# Substitutions in an antibody Fv against Nonlabens thioredoxin

The target is thioredoxin from Nonlabens: MSKFGELINTEKPVLLSFFTEWNEESQSMQDILKNVAATLGDQAKVIKINVDKNVELSNALRIKTLPTFILYKSGEMMWRQSGIQDGNALVTLLQQYS

The starting Fv, with heavy (H:) and light (L:) chains each numbered sequentially, is: VH: QVQLKESGPGLVAPSQSLSITCTVSGFSLTSYHVHWVRQPPGKGLEWLGVIFRRGKTYYNSALMSRLSINRDNSKSQVFLKLNSLQTDDTAIYYCARTLGRDSGEMAYWGQGTLVTVSA VL: DIQMTQSPASLSASVGETVTITCRASENIGRILAWYQHKQGKSPQLLVYNANTLAEGVPSRFSGSGSGTQFSLKINSLQPEDFGSYYCQHPGPSSNTFGGGTKLEIK

A model of the two together, with the target as the first chain:
Amino acid sequence: MSKFGELINTEKPVLLSFFTEWNEESQSMQDILKNVAATLGDQAKVIKINVDKNVELSNALRIKTLPTFILYKSGEMMWRQSGIQDGNALVTLLQQYS
Amino acid sequence: QVQLKESGPGLVAPSQSLSITCTVSGFSLTSYHVHWVRQPPGKGLEWLGVIFRRGKTYYNSALMSRLSINRDNSKSQVFLKLNSLQTDDTAIYYCARTLGRDSGEMAYWGQGTLVTVSA
Amino acid sequence: DIQMTQSPASLSASVGETVTITCRASENIGRILAWYQHKQGKSPQLLVYNANTLAEGVPSRFSGSGSGTQFSLKINSLQPEDFGSYYCQHPGPSSNTFGGGTKLEIK
């Protein structure tokens, strides 16, 4: 099983957040995502993926705009959205799949 | 046609401050990042810092206590200020624009301006 | 801070030869590496970005390769206009470092 497969193949929800150091919009999400992770604790995983260091994965998932968020549960993509997201909306979404 | 042009003081005394203006044309400062780079005589290129298209700045950690980058978007100008000059701050100073809106490579360069720090 | 170690520091070669310049990063930088040419009296010029993508207008005799910590710039069939200095650079906003440079002299 690949490292990515192991990452998303869990019963708790996993939120992936795609970013680059050069994209200001995705950088603006960093503190918001820390708060989302702190609020949810062990109920969910929030994982940031640097597109520039994960080019093959990002291409396979067709990451076109930043930021992009993908929610996985048990290896299955449950939700995907591009653009800046509200932190409270992300908490609610992840609780729905917990 | 993307153009950048540096304008600086030429000769400056030690302990004073350096101010260099980069005037740009052919693009908006709110659309691309702009870098500052210098080359001391007989030495290699040294990155100084960058101002992002939305205005956030990053600096070379060795210089950040003395260095600031600001801009005036309406005048298409980026400003470099370096305080507490020493003779080893003598260099050709360049400004450069990135290739893409959210990339870091420096694709368009000014002609450079020589600044000499001497008593 | 990421250190960029470039070699050789200087190189002499004849027109028509193939030369290779190398760059090593102190940590994994993926493919986030650029190469520049800097001729005396001129501004630096971007040659390669993202390790292996040629910038517009750069002759196809230039090529970049590598990922992670090891990178190379290759110049096939060296021309008189290729002499000058070459720099690798990791363009990271929090750790933006040039290599020490390679002076290429045509013999």

Every structure and outcome here comes from computation, and none has been measured.

## H:D102N with L:P93E

This pair is predicted to impair binding severely. In the starting design, our first reference, H:D102 in CDR-H3 hydrogen-bonds to target N23, while L:P93 in CDR-L3 rests against target E21 and W22. The candidate cannot be placed reliably on the target, so contacts cannot show which substitution is responsible. Neither is kept.

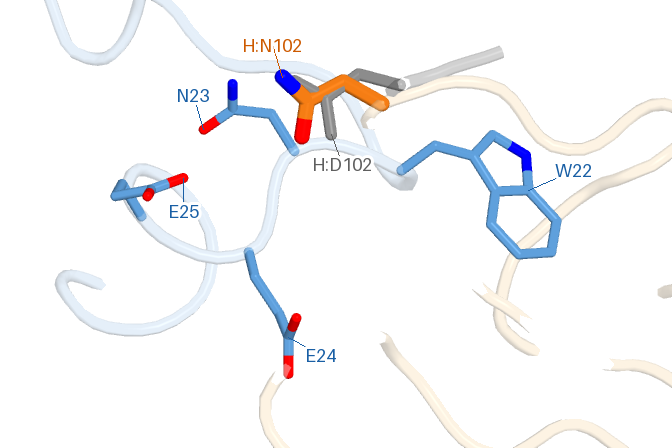
H:D102N near target W22, N23, E24 and E25, with the old side chain gray, the new one orange and target residues blue. Here and below, any dashes link polar atoms that lie close in one sampled model; the discussion ignores those that don't recur across predictions.

## H:D102Y

Tyrosine at the same position is also predicted to impair binding greatly. It removes a negative charge near target E25, which might seem helpful, but it also replaces the group that bonds to N23. The modelled arrangement is too uncertain to explain the loss, and the reference stands.

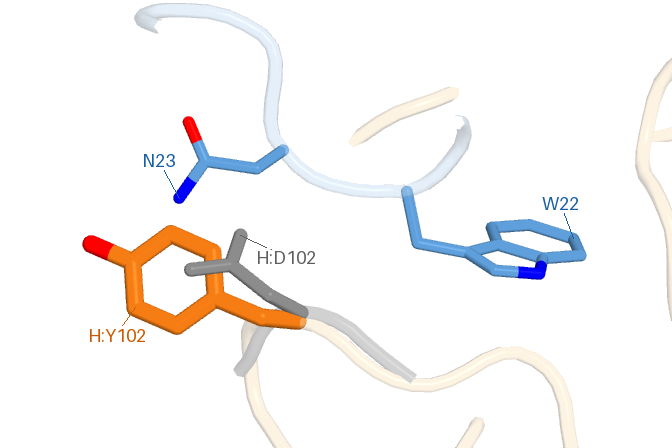
H:D102Y beside target W22 and N23.

## L:N28D

Predicted binding is essentially unchanged by L:N28D. Both asparagine and aspartate at this CDR-L1 position only graze target K53, so the added charge probably lies too far out to form a useful pair. The substitution is not carried forward.

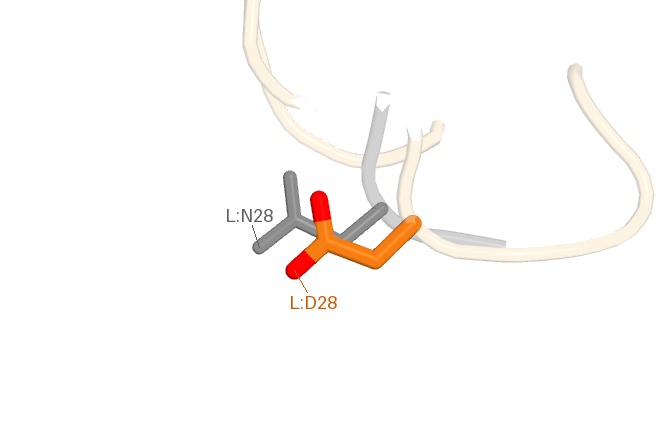
L:N28D, with no target residue near enough to draw.

## L:R31E with L:P91R

Together, these substitutions are predicted to impair binding and are dropped. Position L:31 in CDR-L1 makes no lasting target contact with either charge. In CDR-L3, L:R91 retains proline's backbone hydrogen bond to target W22. The contacts leave the decline unexplained.

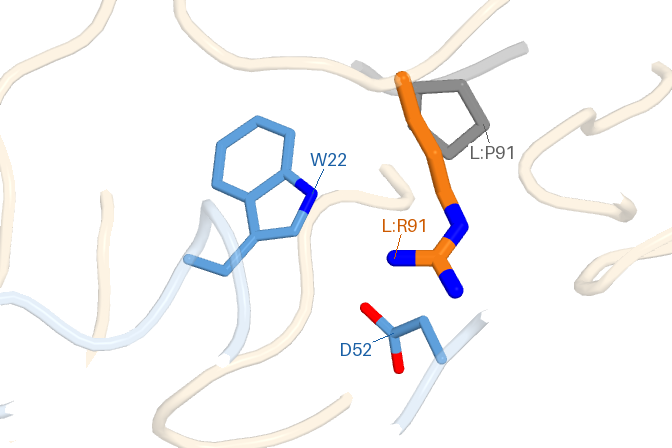
L:P91R with target W22 and D52.

## H:R54L with L:G92S

This candidate is predicted to improve binding and becomes the reference. In CDR-H2, H:L54 gives up arginine's salt bridge to target E25 but still lies against E24 and bonds to it through the backbone. The backbones of H:G55 and H:K56 now bond to E24 too, suggesting a loop that cradles the glutamate.

In CDR-L3, L:S92 gains a hydrogen bond to target E21, which glycine hardly reached, and neighboring L:P91 settles against target W22. Either substitution, or both, could account for the gain.

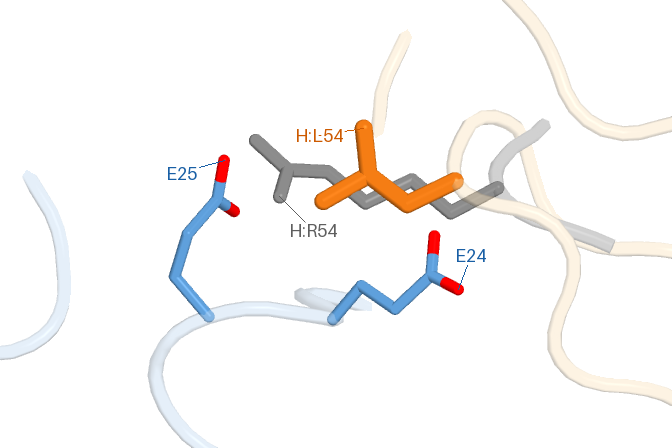
H:R54L next to target E24 and E25.

## H:G104R

Arginine at this CDR-H3 position is predicted to improve binding. Where glycine only brushed target W22, H:R104 lies against it and forms a salt bridge with target D52. Its long chain suits an aromatic surface, and its charged tip suits a carboxylate.

H:D102 also gains contact with W22, while L:P91 loses its interactions with that residue and L:I32 loses contact with target K53. The gains apparently outweigh these losses, and H:R104 joins the reference.

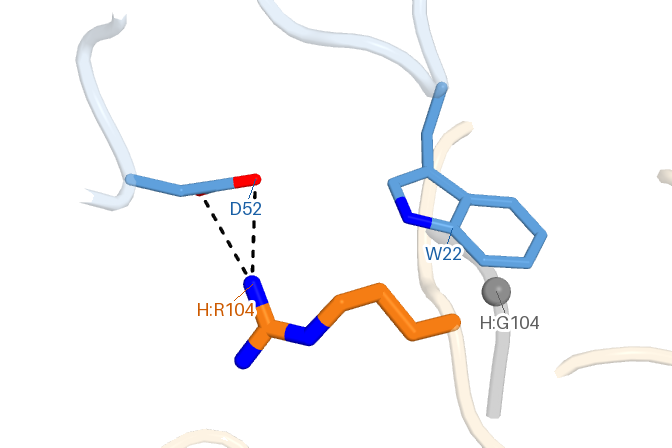
H:G104R alongside target W22 and D52.

## H:D102Y in the H:R104 background

This time, H:D102Y leaves predicted binding about level. Tyrosine gives up aspartate's contact with target W22 and its hydrogen bond to N23, instead lying along N23, T65 and L66 and bonding to the L66 backbone. Nearby, H:R53 exchanges a backbone bond to target E24 for a bond to N23.

The trade seems even, and aspartate stays. Compared with the earlier result for tyrosine, this shows how much a substitution can depend on its background.

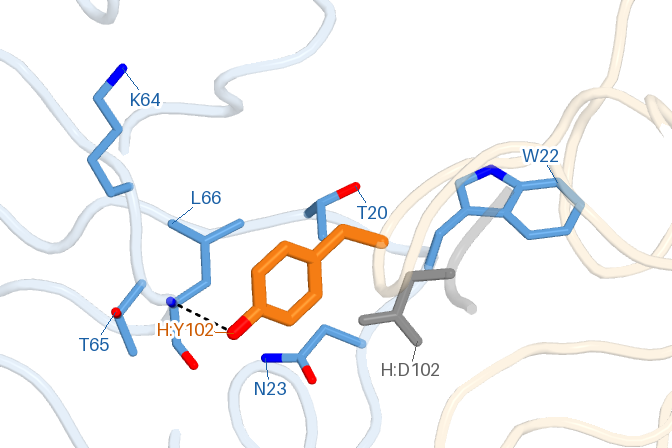
H:D102Y among target W22, N23, T65 and L66.

## H:R53S

Shortening this CDR-H2 arginine to serine is predicted to impair binding sharply. Serine adds a hydrogen bond to target E24, but the salt bridge to E25 disappears, as does the contact between H:D102 and target W22. A small neutral side chain is probably a poor replacement for positive charge beside these glutamates. The reference keeps arginine.

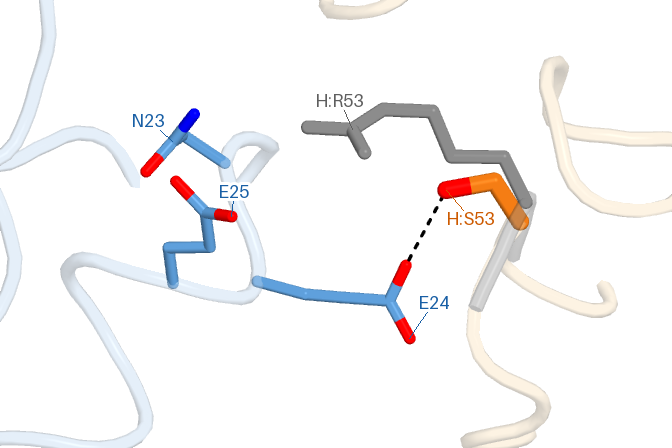
H:R53S near target N23, E24 and E25.

## H:K56R with H:R104T

The combination is predicted to impair binding greatly and is set aside. H:R56 preserves the backbone bond to target E24 and adds closer contact with it. H:T104 still meets target W22 but cannot form the salt bridge to D52. That missing bridge is a plausible cause, although neither substitution is tested alone.

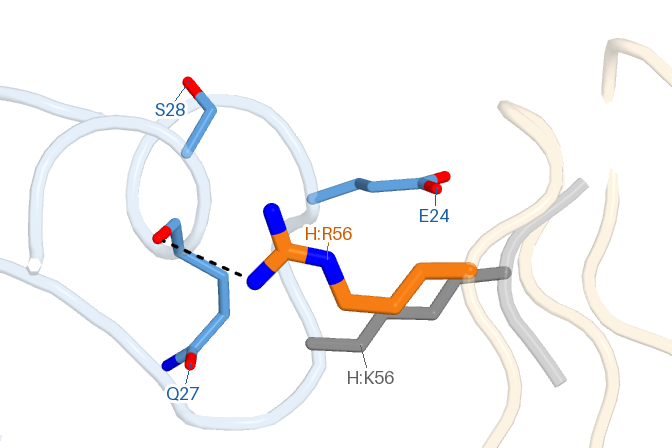
H:K56R with target E24, Q27 and S28.

## H:D102L with H:R104F

These two hydrophobic substitutions in CDR-H3 are predicted to impair binding severely. Leucine cannot reproduce the side-chain hydrogen bond to target N23, nor phenylalanine the salt bridge to D52. Losing these polar partners may matter, but no dependable model of the complex is available to check. Both are discarded.

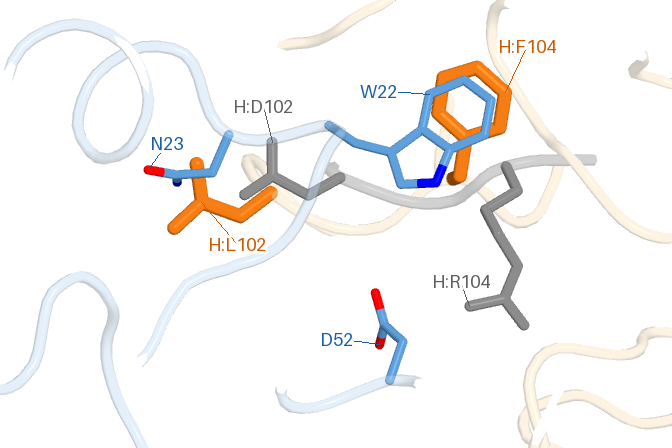
H:D102L and H:R104F beside target W22, N23 and D52.

## H:H33F with H:F52H

Exchanging these ring side chains is predicted to impair binding heavily, so the reference holds. H:H33 in CDR-H1 touches target W22 and hydrogen-bonds to its backbone, while H:F52 in CDR-H2 lies against W22 and E24. The candidate's placement is uncertain, but phenylalanine lacks histidine's hydrogen-bonding atoms, and histidine offers a smaller, more polar surface. Either difference could contribute.

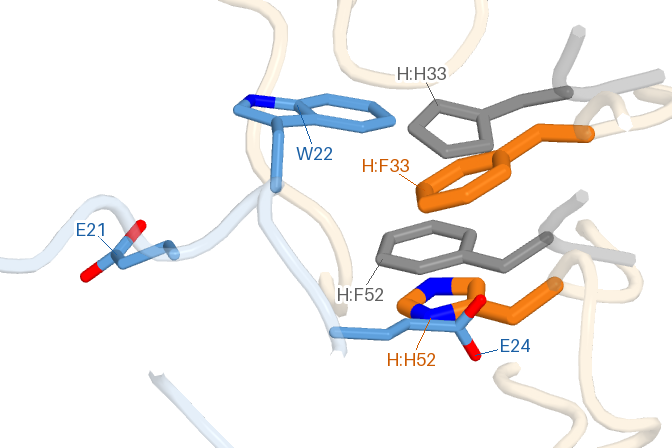
H:H33F and H:F52H with target E21, W22 and E24.

## H:F52Y

Adding a hydroxyl to H:F52 is predicted to impair binding. Tyrosine keeps the contacts with target W22 and E24, and also reaches E21 and bonds to its backbone. These added contacts do not explain the result, though the cost of taking a hydroxyl out of water might. Phenylalanine remains.

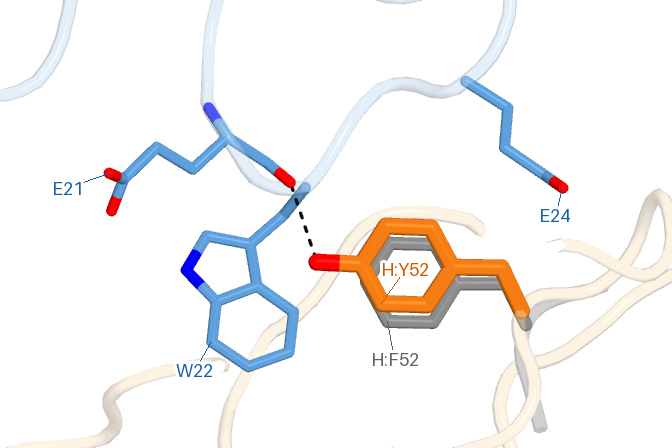
H:F52Y near target E21, W22 and E24.

## H:L54D with H:S103Y

This candidate is predicted to impair binding by a wide margin, and its position on the target is unresolved. In the reference, H:L54 touches target E24 and E25, which could repel an aspartate. H:S103 in CDR-H3 only skims target W22, and a bulky tyrosine might disturb its loop. Neither substitution is retained.

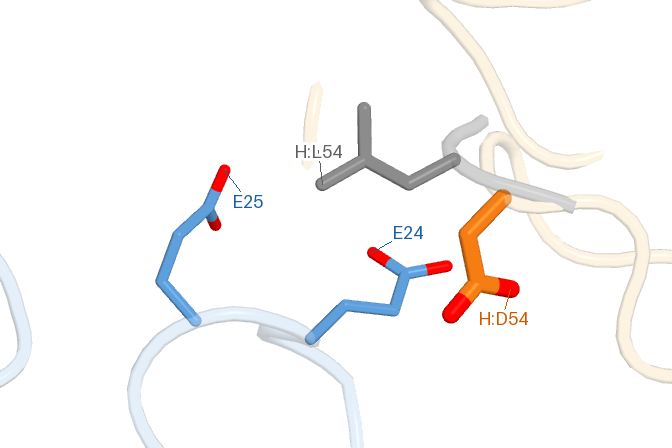
H:L54D next to target E24 and E25.

## H:D102K with L:S92F

Made together, these substitutions are predicted to impair binding drastically. Lysine replaces an aspartate that contacts target W22 and bonds to N23. Phenylalanine adds bulk where L:S92 now has only marginal contact with target E21 and W22. Without a trustworthy structure the cause stays open, and the reference is unchanged.

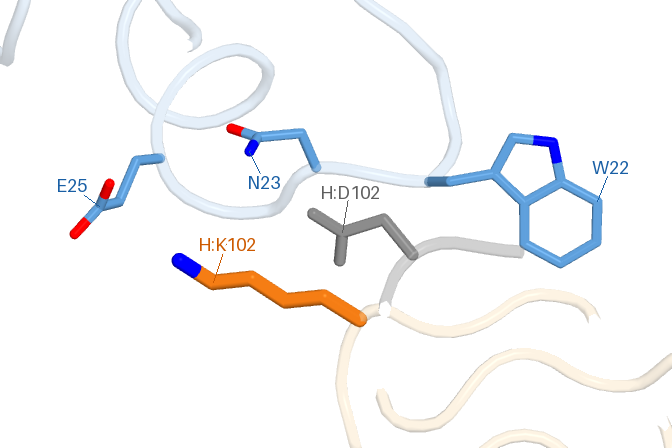
H:D102K beside target W22, N23 and E25.

## H:D102Y with H:S103R

This CDR-H3 pair is predicted to improve binding, and both substitutions enter the reference. H:Y102 again trades aspartate's interactions for contact along target N23, T65 and L66 and a bond to the L66 backbone. As before, H:R53 bonds to target N23 and H:K56 leans on E24, but H:Y58 now also bonds to target Q27.

Tyrosine alone was neutral against the same reference, so H:S103R appears to make the difference, at least beside H:Y102. The arginine makes only glancing contact with target W22 and D52. It may act through loop shape or longer-range attraction to the acidic surface.

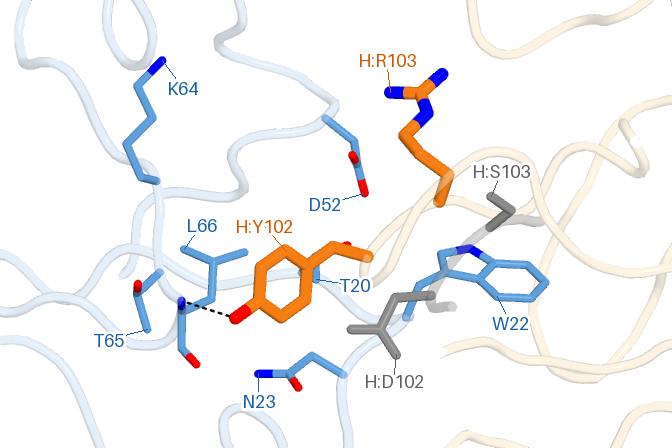
H:D102Y and H:S103R among target W22, N23, D52, T65 and L66.

## H:F52Y in the H:Y102 and H:R103 background

Here H:F52Y is predicted to impair binding severely and is not kept. The reference phenylalanine still sits against target W22 and E24, but the tyrosine candidate yields no reliable complex. Contacts therefore cannot explain why the penalty is larger than before.

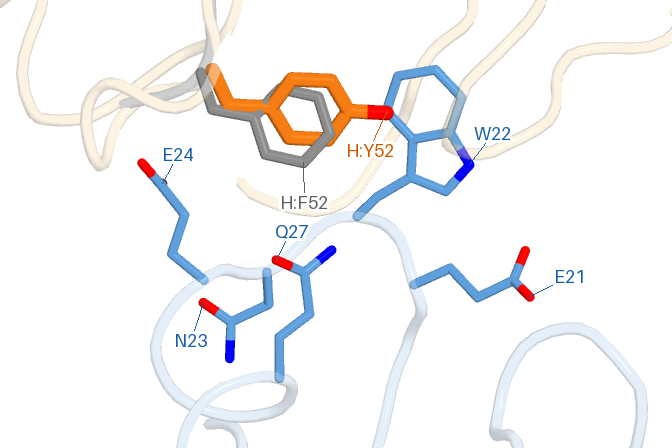
H:F52Y laid onto the reference's pose, with target E21, W22, N23, E24 and Q27.

## The resulting design

The best design overall carries H:R54L, H:D102Y, H:S103R, H:G104R and L:G92S, and is predicted to bind far better than the starting Fv.

Its sequence is: VH: QVQLKESGPGLVAPSQSLSITCTVSGFSLTSYHVHWVRQPPGKGLEWLGVIFRLGKTYYNSALMSRLSINRDNSKSQVFLKLNSLQTDDTAIYYCARTLGRYRREMAYWGQGTLVTVSA VL: DIQMTQSPASLSASVGETVTITCRASENIGRILAWYQHKQGKSPQLLVYNANTLAEGVPSRFSGSGSGTQFSLKINSLQPEDFGSYYCQHPSPSSNTFGGGTKLEIK

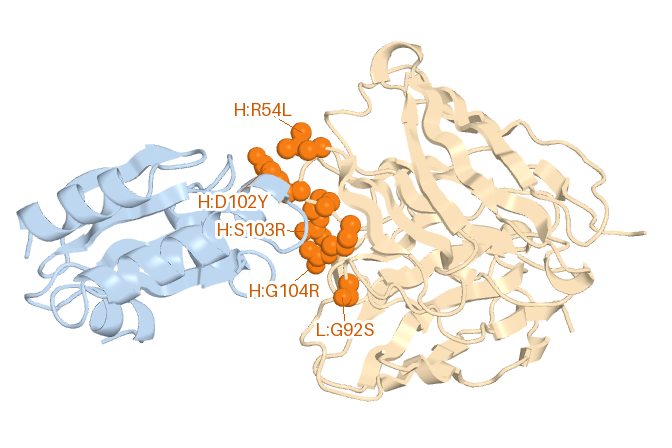
The whole final complex, with the target pale blue, the binder pale orange and side chains that differ from the start as orange spheres.

## What this target wants from a binder

The predictions favor surrounding target W22 while pairing with the acidic residues nearby. H:H33, H:H35, H:F52, H:R104, L:P93 and L:N96 all contact the tryptophan, with H:H33 also bonding to its backbone. Long, positive side chains are favored at H:53 and H:104, where arginines bridge to target E25 and D52, respectively.

Target E24 is held by the backbone from H:54 to H:56. Leucine serves at H:54, although its predicted benefit is inseparable from that of L:S92. Tyrosine at H:102 extends the interface to target T65 and L66, but brings a predicted gain only alongside H:R103.

The predictions argue against shortening H:R53 to serine or adding a hydroxyl to H:F52. Paired substitutions give less specific warnings against removing the charge at H:104, placing an acid at H:54, or exchanging the rings at H:33 and H:52. An extra hydrogen bond does not by itself ensure better predicted binding, so each substitution needs judging in the background where it will be used.